A tryptophan flanked by leucine and proline lies in a loop of the target, a DUF488 domain-containing protein. Arginines and lysines surround it, both in the loop and on neighboring helices.

The target sequence is: MPIRMKRIYEEKTVDGVRILVDRLWPRGISKENAALDFWPKELTPSTELRKAYHEEVLSYEEFQSSYWEELKRIPLQEDLMEKWRGLLKEKDLILLSSVKDLEKSHVPVLKRFLEMRLGETQKD

The starting design, a 66-residue minibinder, is: QQEQDELEEDLWLFAVEFKLMEVMERLEAAGATDDEYYRVLHALNKPVDVELRRRRAAARARRGLQ

A model of the two together, with the target as the first chain:
């Protein structure tokens, strides 16, 4: 089952597990309308990294590498990962963000990280 | 002028987001639940939306748009 990326402002047209991957709550959206299943704030980029990218201290490539390293250092979340592996058997995971340009955001990096972590169910 | 207005809006929104991150850090230190995070951030977003609309209207007026 795929992991997909969407802006949270797009219409809810596909059944899937709704995961907000921003640290801040999106402007103009109520909890009822967001209809989130998860809000894993700990998986979002650090404040320092966000600032560095916004201020153009880092290129997008440098931001991607730094965020990947941040994700690798997050303490074990095996309960969450096992839960999401189970859900992927039946539904897509939908990574939601308020950012204007998903392709130049943190979301693709997180998507690749989760694909790696959730694919770790291959039997080692 | 339009390009300048867009830059000013972006800088202002970014500064607001940093202030909200400070609130987030304080909530995390206090052990807030996800529901408490939502309630605080959602409430703080309301005056931000009001001010954003005011800024956009003023910018349109400066450019002669309505």
């Amino acid at each position: 089952m795929p992991i997909r990326m969407k802006r949270i402002y797009e219409e809810k047209t596909v059944d899937g597990v709704r995961i907000l991957v921003d640290r801040l709550w999106p402007r103009g959206i109520s909890k009822e309308n967001a209809a989130l299943d998860f809000w894993p704030k700990e998986l979002t980029p650090s404040t320092e990294l966000r600032k560095a990218y916004h201020e153009e201290v880092l290129s997008y490539e440098e931001f991607q590498s730094s965020y990947w390293e941040e994700l690798k250092r997050i303490p074990l979340q095996e309960d969450l990962m096992e839960k999401w592996r189970g859900l992927l058997k039946e539904k897509d995971l939908i990574l939601l963000s308020s950012v204007k340009d998903l392709e130049k955001s943190h979301v693709p990096v997180l998507k690749r990280f989760l694909e790696m972590r959730l694919g770790e169910t291959q039997k080692d | 002028q339009q390009e300048q207005d867009e830059l000013e809006e972006d800088l202002w929104l970014f500064a607001v987001e940093f202030k909200l991150m400070e609130v987030m850090e304080r909530l995390e230190a206090a052990g807030a639940t996800d529901d408490e995070y939502y309630r605080v951030l959602h409430a703080l977003n309301k005056p931000v939306d009001v001010e954003l609309r005011r800024r956009r209207a003023a910018a349109r007026a400066r450019r002669g748009l309505q």

The binder meets this site with two helices. All structures and effects on binding described here are computed, and none has been tested by experiment. Each candidate is made from and compared with the reference, the best design so far.

Changing binder Glu28 to Asn and Asn45 to His is likely to be very detrimental to binding. In the reference, Glu28 forms a salt bridge with target Arg23, while Asn45 hydrogen-bonds to the backbone of target Trp25 and rests against Arg27. The candidate cannot be placed reliably, and neither mutation can be blamed alone.

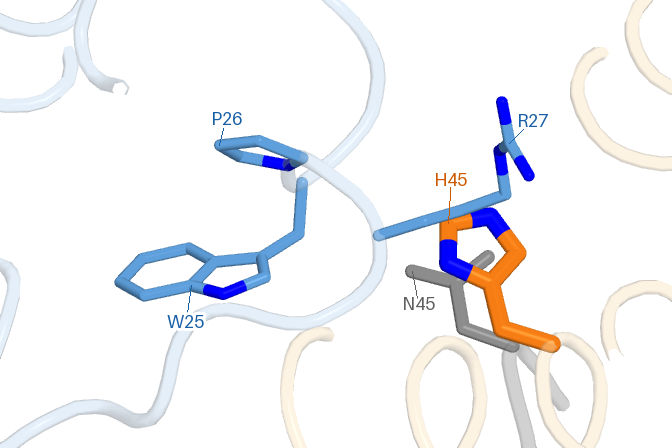
Binder Asn45 to His, with the old side chain gray, the new one orange, and target Trp25, Pro26 and Arg27 blue. Dashes in these pictures mark polar contacts in a single prediction; the description keeps to bonds found in a majority of the models.

With Asp35 to Gln, in the binder's second helix, predicted binding deteriorates. Asp35 pairs with target Lys31, and a neutral amide cannot replace that salt bridge. The lost charge is a plausible cause, although the candidate's bound arrangement is uncertain.

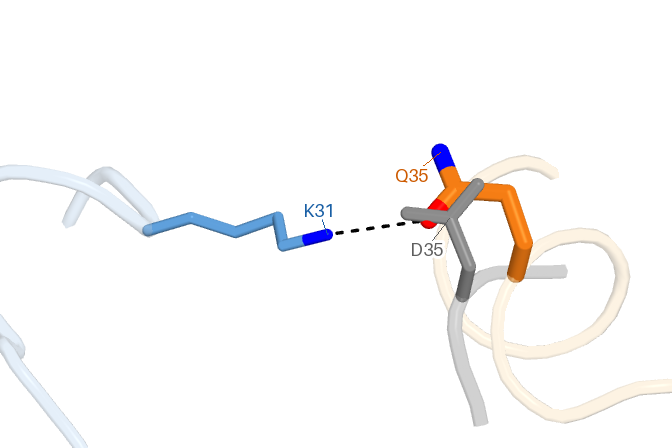
Binder Asp35 to Gln, beside target Lys31.

If binder Asn45 to Ile is introduced, the expected verdict is impairment. No dependable complex emerges, but an isoleucine side chain cannot hydrogen-bond to the backbone of target Trp25, which may leave that polar group without a partner.

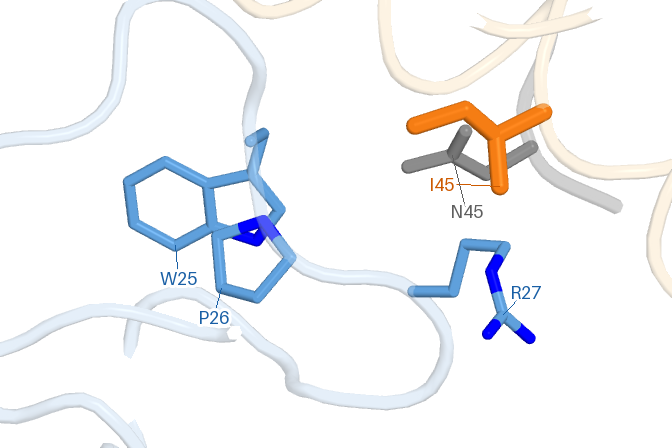
Binder Asn45 to Ile, near target Trp25, Pro26 and Arg27.

Were the binder to take on Glu17 to Asp, modeled binding would be about the same. The shorter acid, on the first helix, keeps its contacts with target Leu24 and Arg50 and adds a salt bridge to Arg27. Binder Asp49 loses its own bridge to that arginine, and Asn45 shifts its hydrogen bond from target Trp25 to Arg27. These exchanges seem to cancel, and Glu17 stays.

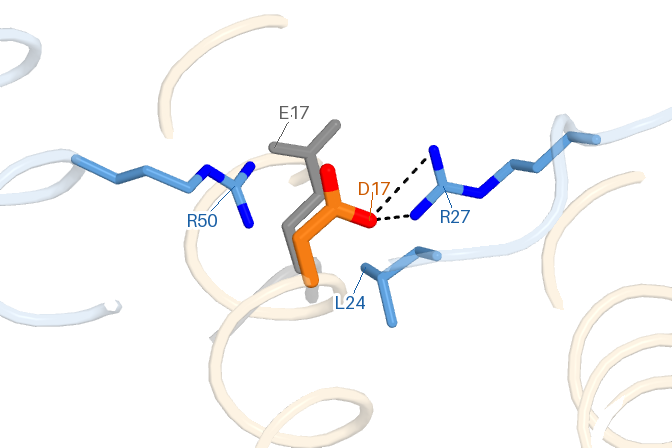
Binder Glu17 to Asp, among target Leu24, Arg27 and Arg50.

Combining binder Glu25 to Ser with Asn45 to Val is likely to harm binding. Glu25 only grazes target Thr47, while valine lacks the amide with which Asn45 bonds to the target loop. That casts suspicion on position 45, but the mutations come together and the resulting geometry is unresolved.

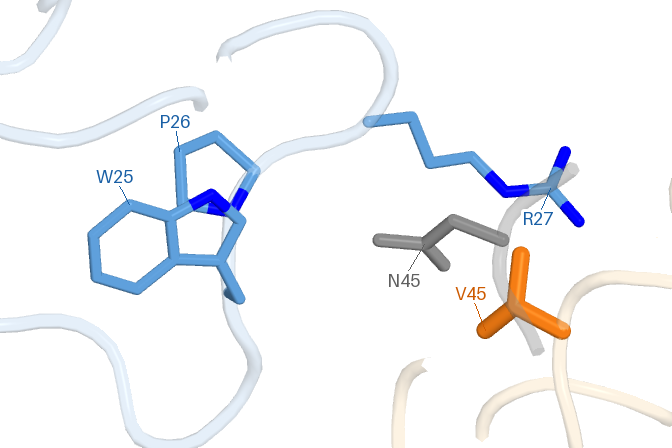
Binder Asn45 to Val, near target Trp25, Pro26 and Arg27.

With Met24 to Ala, in the binder's first helix, predicted binding improves. Methionine lies against target Arg23 and Lys41, whereas alanine touches only Arg23. Binder Tyr37 gains a hydrogen bond to that arginine's backbone and His42 settles against target Trp25, although binder Tyr38 and Leu41 lose some packing. Less bulk may let the helices seat better. This candidate becomes the reference.

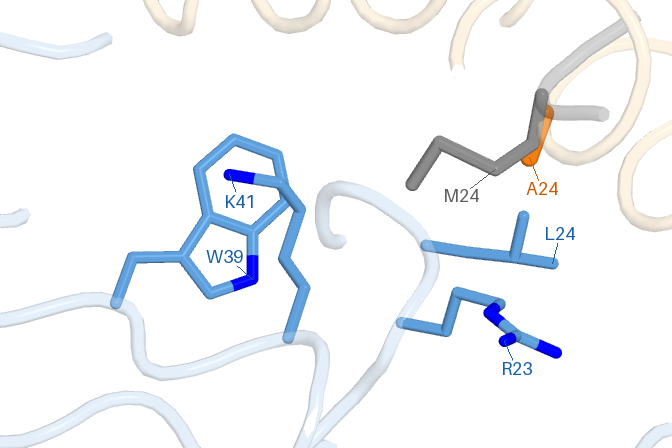
Binder Met24 to Ala, among target Arg23, Leu24, Trp39 and Lys41.

If binder Leu13 to Lys is introduced, essentially no change in binding is expected. Leucine merely brushes target Arg27, and lysine finds no lasting partner, suggesting a peripheral position. Contacts elsewhere shift around target Arg23 and Arg50, and the mutation is not kept.

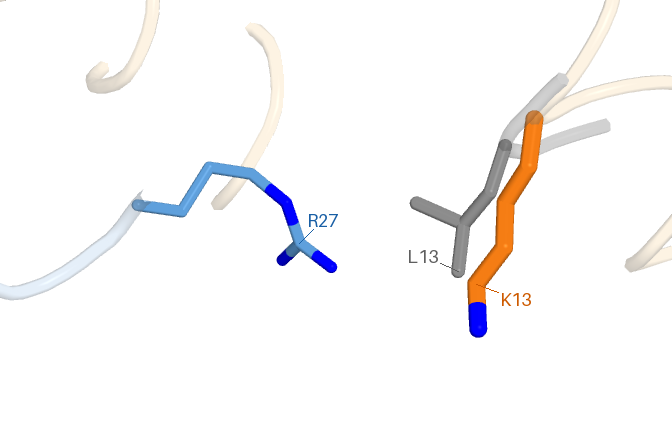
Binder Leu13 to Lys, beside target Arg27.

Were the binder to take on Tyr38 to Val, the predicted result would be a large loss of binding. From the second helix, Tyr38 lies against target Trp25 and Lys31 and hydrogen-bonds to the Lys31 backbone. Valine has neither the reach nor the hydroxyl, which may explain why no convincing complex appears.

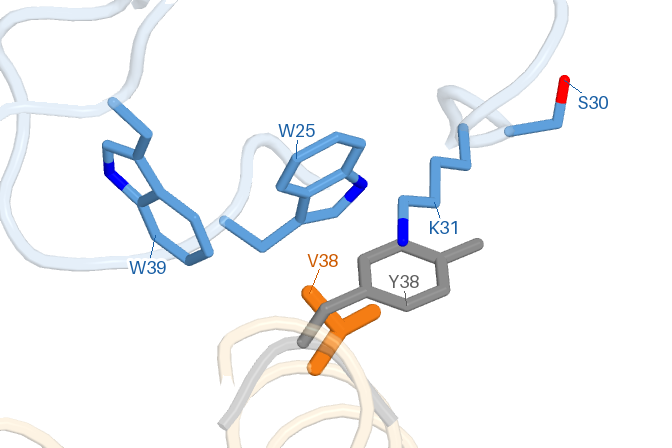
Binder Tyr38 to Val, among target Trp25, Ser30, Lys31 and Trp39.

Changing binder Tyr37 to Gln is likely to be highly beneficial for binding. Glutamine preserves the packing against target Trp39 and Lys41 and hydrogen-bonds to Arg23, whose backbone the tyrosine engages. The backbone of binder Ala24 now bonds to Arg23 in place of a packing contact, binder His42 bonds to the backbone of target Ile29, and binder Met21 reaches target Arg50. A slimmer polar side chain apparently permits a better fit across the site. Gln37 joins Ala24 in the reference.

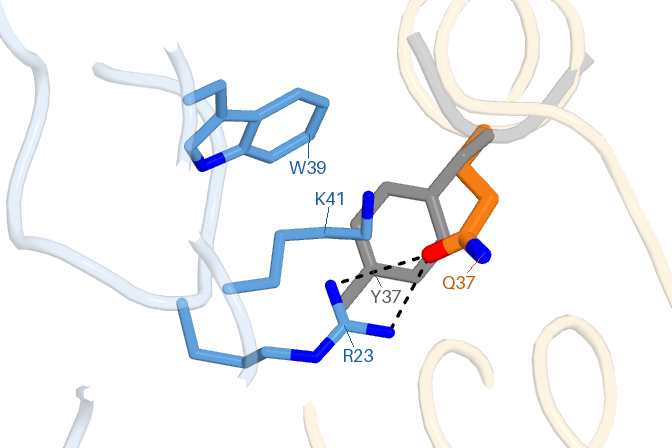
Binder Tyr37 to Gln, among target Arg23, Trp39 and Lys41.

With binder Phe18 to Asp and Asp49 to Glu together, computed binding improves. Position 18 gives up its packing against target Thr47 and Lys51 and only skims Arg50 and Lys51. Position 49 still leans on target Arg27 but trades its salt bridge for a hydrogen bond to the Gly28 backbone, while binder Glu17 picks up a bridge to Arg27. Added negative charge and longer reach may both suit this basic surface, but their contributions cannot be separated. Both mutations are carried forward.

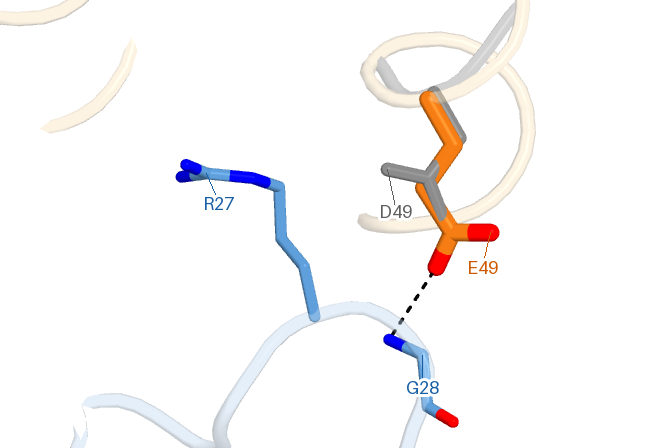
Binder Asp49 to Glu, beside target Arg27 and Gly28.

If binder His42 to Leu is introduced, the predicted verdict is weaker binding. The hydrogen bond to the backbone of target Ile29 disappears, and leucine makes only glancing contact with Trp25 and Ile29. Neighboring binder Leu41 gains packing against target Leu24 and Trp25, seemingly too little to compensate.

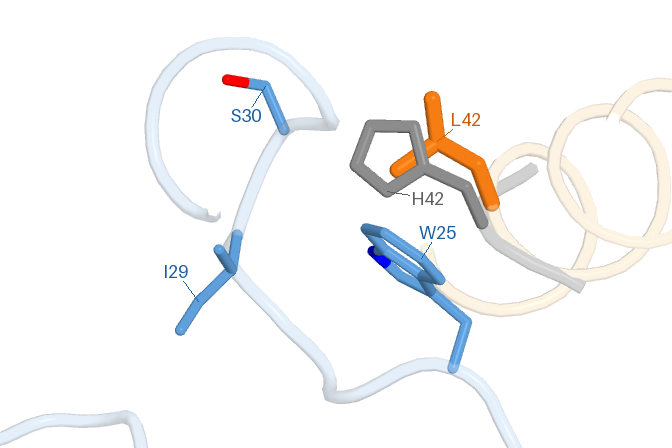
Binder His42 to Leu, near target Trp25, Ile29 and Ser30.

Were the binder to take on Glu49 to Arg, little change in binding would be expected. Arginine loses the hydrogen bond to target Gly28 but lies along both Arg27 and Gly28. Tolerance of a reversed charge suggests that a long, flexible side chain matters more here than its sign. The reference keeps Glu49.

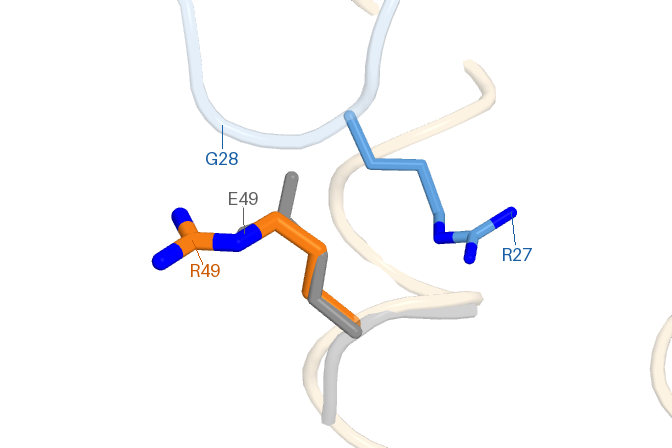
Binder Glu49 to Arg, beside target Arg27 and Gly28.

Pairing binder Phe14 to Leu with Asn45 to Tyr is likely to be severely detrimental to binding. Phe14 spans Arg50, Lys51 and His54 on a target helix, while leucine retains only His54. Tyr45 preserves the loop contacts of asparagine, including the bond to target Trp25, yet binder Ala24 and Gln37 lose their hydrogen bonds to target Arg23. Either mutation could displace the binder, and new salt bridges elsewhere do not appear to offset the damage.

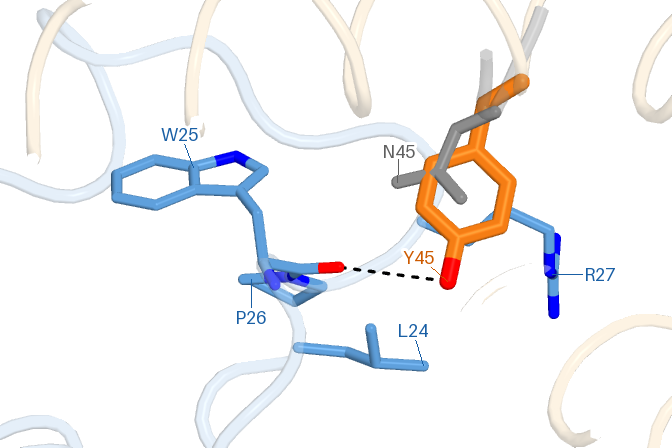
Binder Asn45 to Tyr, near target Leu24, Trp25, Pro26 and Arg27.

With binder Ala24 to Tyr, modeled binding deteriorates. The ring rests against target Arg23 and Lys41, as methionine does in the starting design, and binder Gln37 loses its hydrogen bond to the former and its packing against the latter. Bulk at position 24 probably competes with position 37 for space.

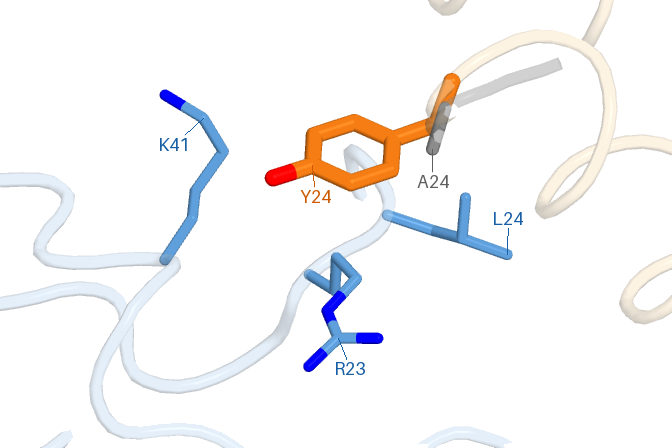
Binder Ala24 to Tyr, among target Arg23, Leu24 and Lys41.

If binder Phe14 to Asp and Asn45 to Asp are introduced, the expected verdict is severe impairment. Asp14 makes no stable contact with the target helix. Asp45 stays against target Arg27 but bonds to the backbone of Gly28 instead of Trp25. Binder Glu17 also lets go of target Leu24 and Arg50. Negative charge evidently does not suffice on this basic surface, though each mutation's share is unknown.

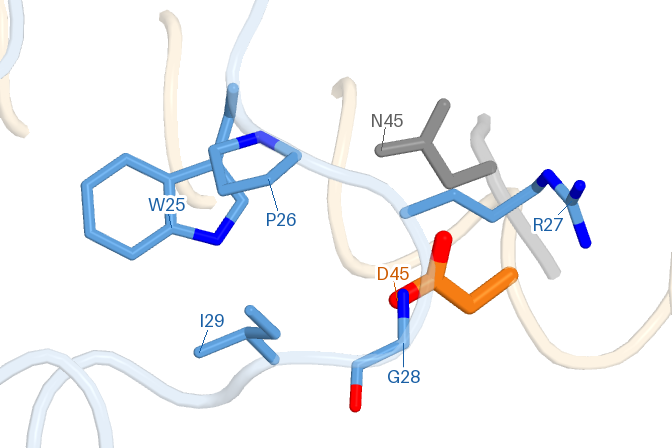
Binder Asn45 to Asp, along the target loop from Trp25 to Ile29.

Were the binder to take on Glu49 to Tyr, the computed result would be a large loss of binding. Glutamate contacts target Arg27 and Gly28, whereas tyrosine holds on to neither. A rigid ring may be unable to follow the loop as glutamate and arginine do.

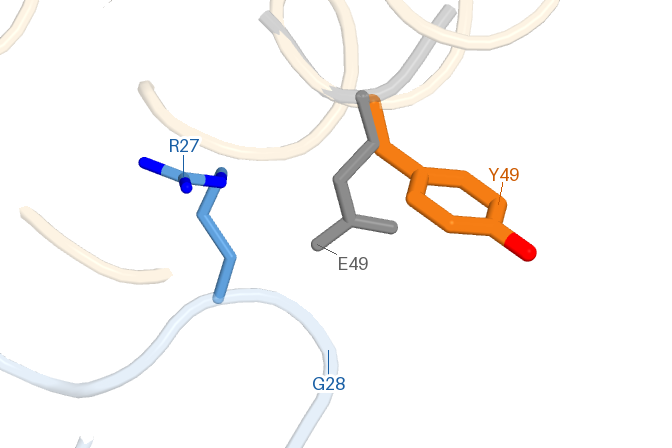
Binder Glu49 to Tyr, beside target Arg27 and Gly28.

Changing binder Tyr38 to Gly is likely to weaken binding. Packing against target Trp25, Ser30 and Lys31 and the bond to the Lys31 backbone give way to faint contact with Trp25 and Trp39. Loss of the tyrosine's ring and hydroxyl is the probable cause, although the contacts do not explain why valine costs more in its own comparison.

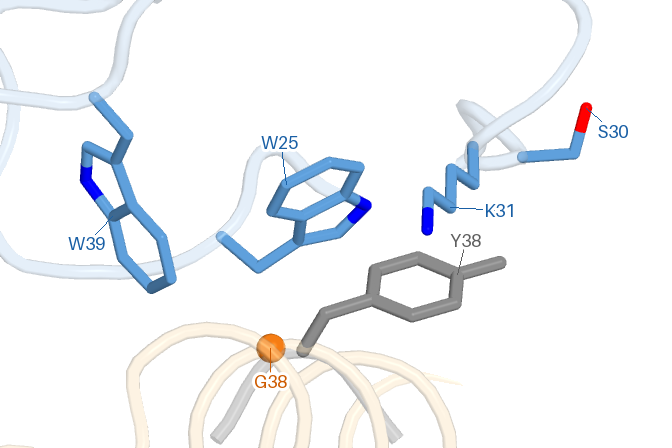
Binder Tyr38 to Gly, among target Trp25, Ser30, Lys31 and Trp39.

The best design overall carries Phe18 to Asp, Met24 to Ala, Tyr37 to Gln and Asp49 to Glu. It is predicted to bind far better than the starting design, with a confidently modeled interface.

Its sequence is: QQEQDELEEDLWLFAVEDKLMEVAERLEAAGATDDEQYRVLHALNKPVEVELRRRRAAARARRGLQ

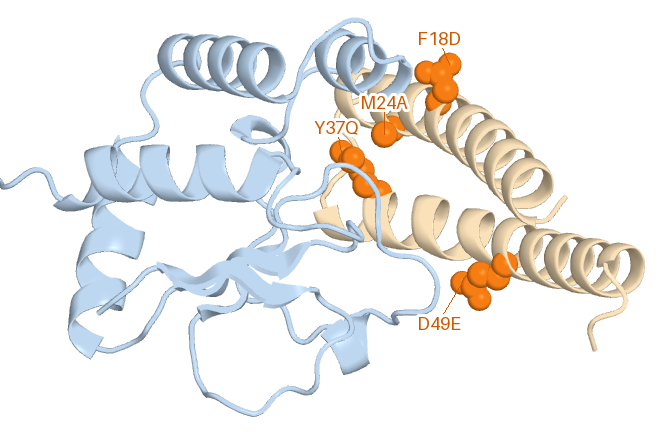
The final complex, with the target pale blue, the binder pale orange and the side chains that differ from the start as orange spheres.

The predictions favor a binder that hydrogen-bonds to the backbone of the target's tryptophan loop and the residues just beyond it. On the binder's second helix, this means an aromatic Tyr38, polar His42 and Asn45, and a long, flexible residue such as glutamate or arginine at position 49. Near target Arg23, they favor a small residue at binder position 24 alongside glutamine at 37.

The favored design also sets binder acids directly against target bases: Asp35 with Lys31, Asp34 with Lys41, and Glu17 with Arg27 and Arg50. Binder Leu20 and Met21 cover target Leu24, and binder Phe14 rests on the adjacent target helix, although none of these hydrophobic residues is varied alone. The models disfavor bulk at binder position 24, neutralizing Asp35, shrinking Tyr38, aliphatic replacements at 42 or 45, and tyrosine at 49.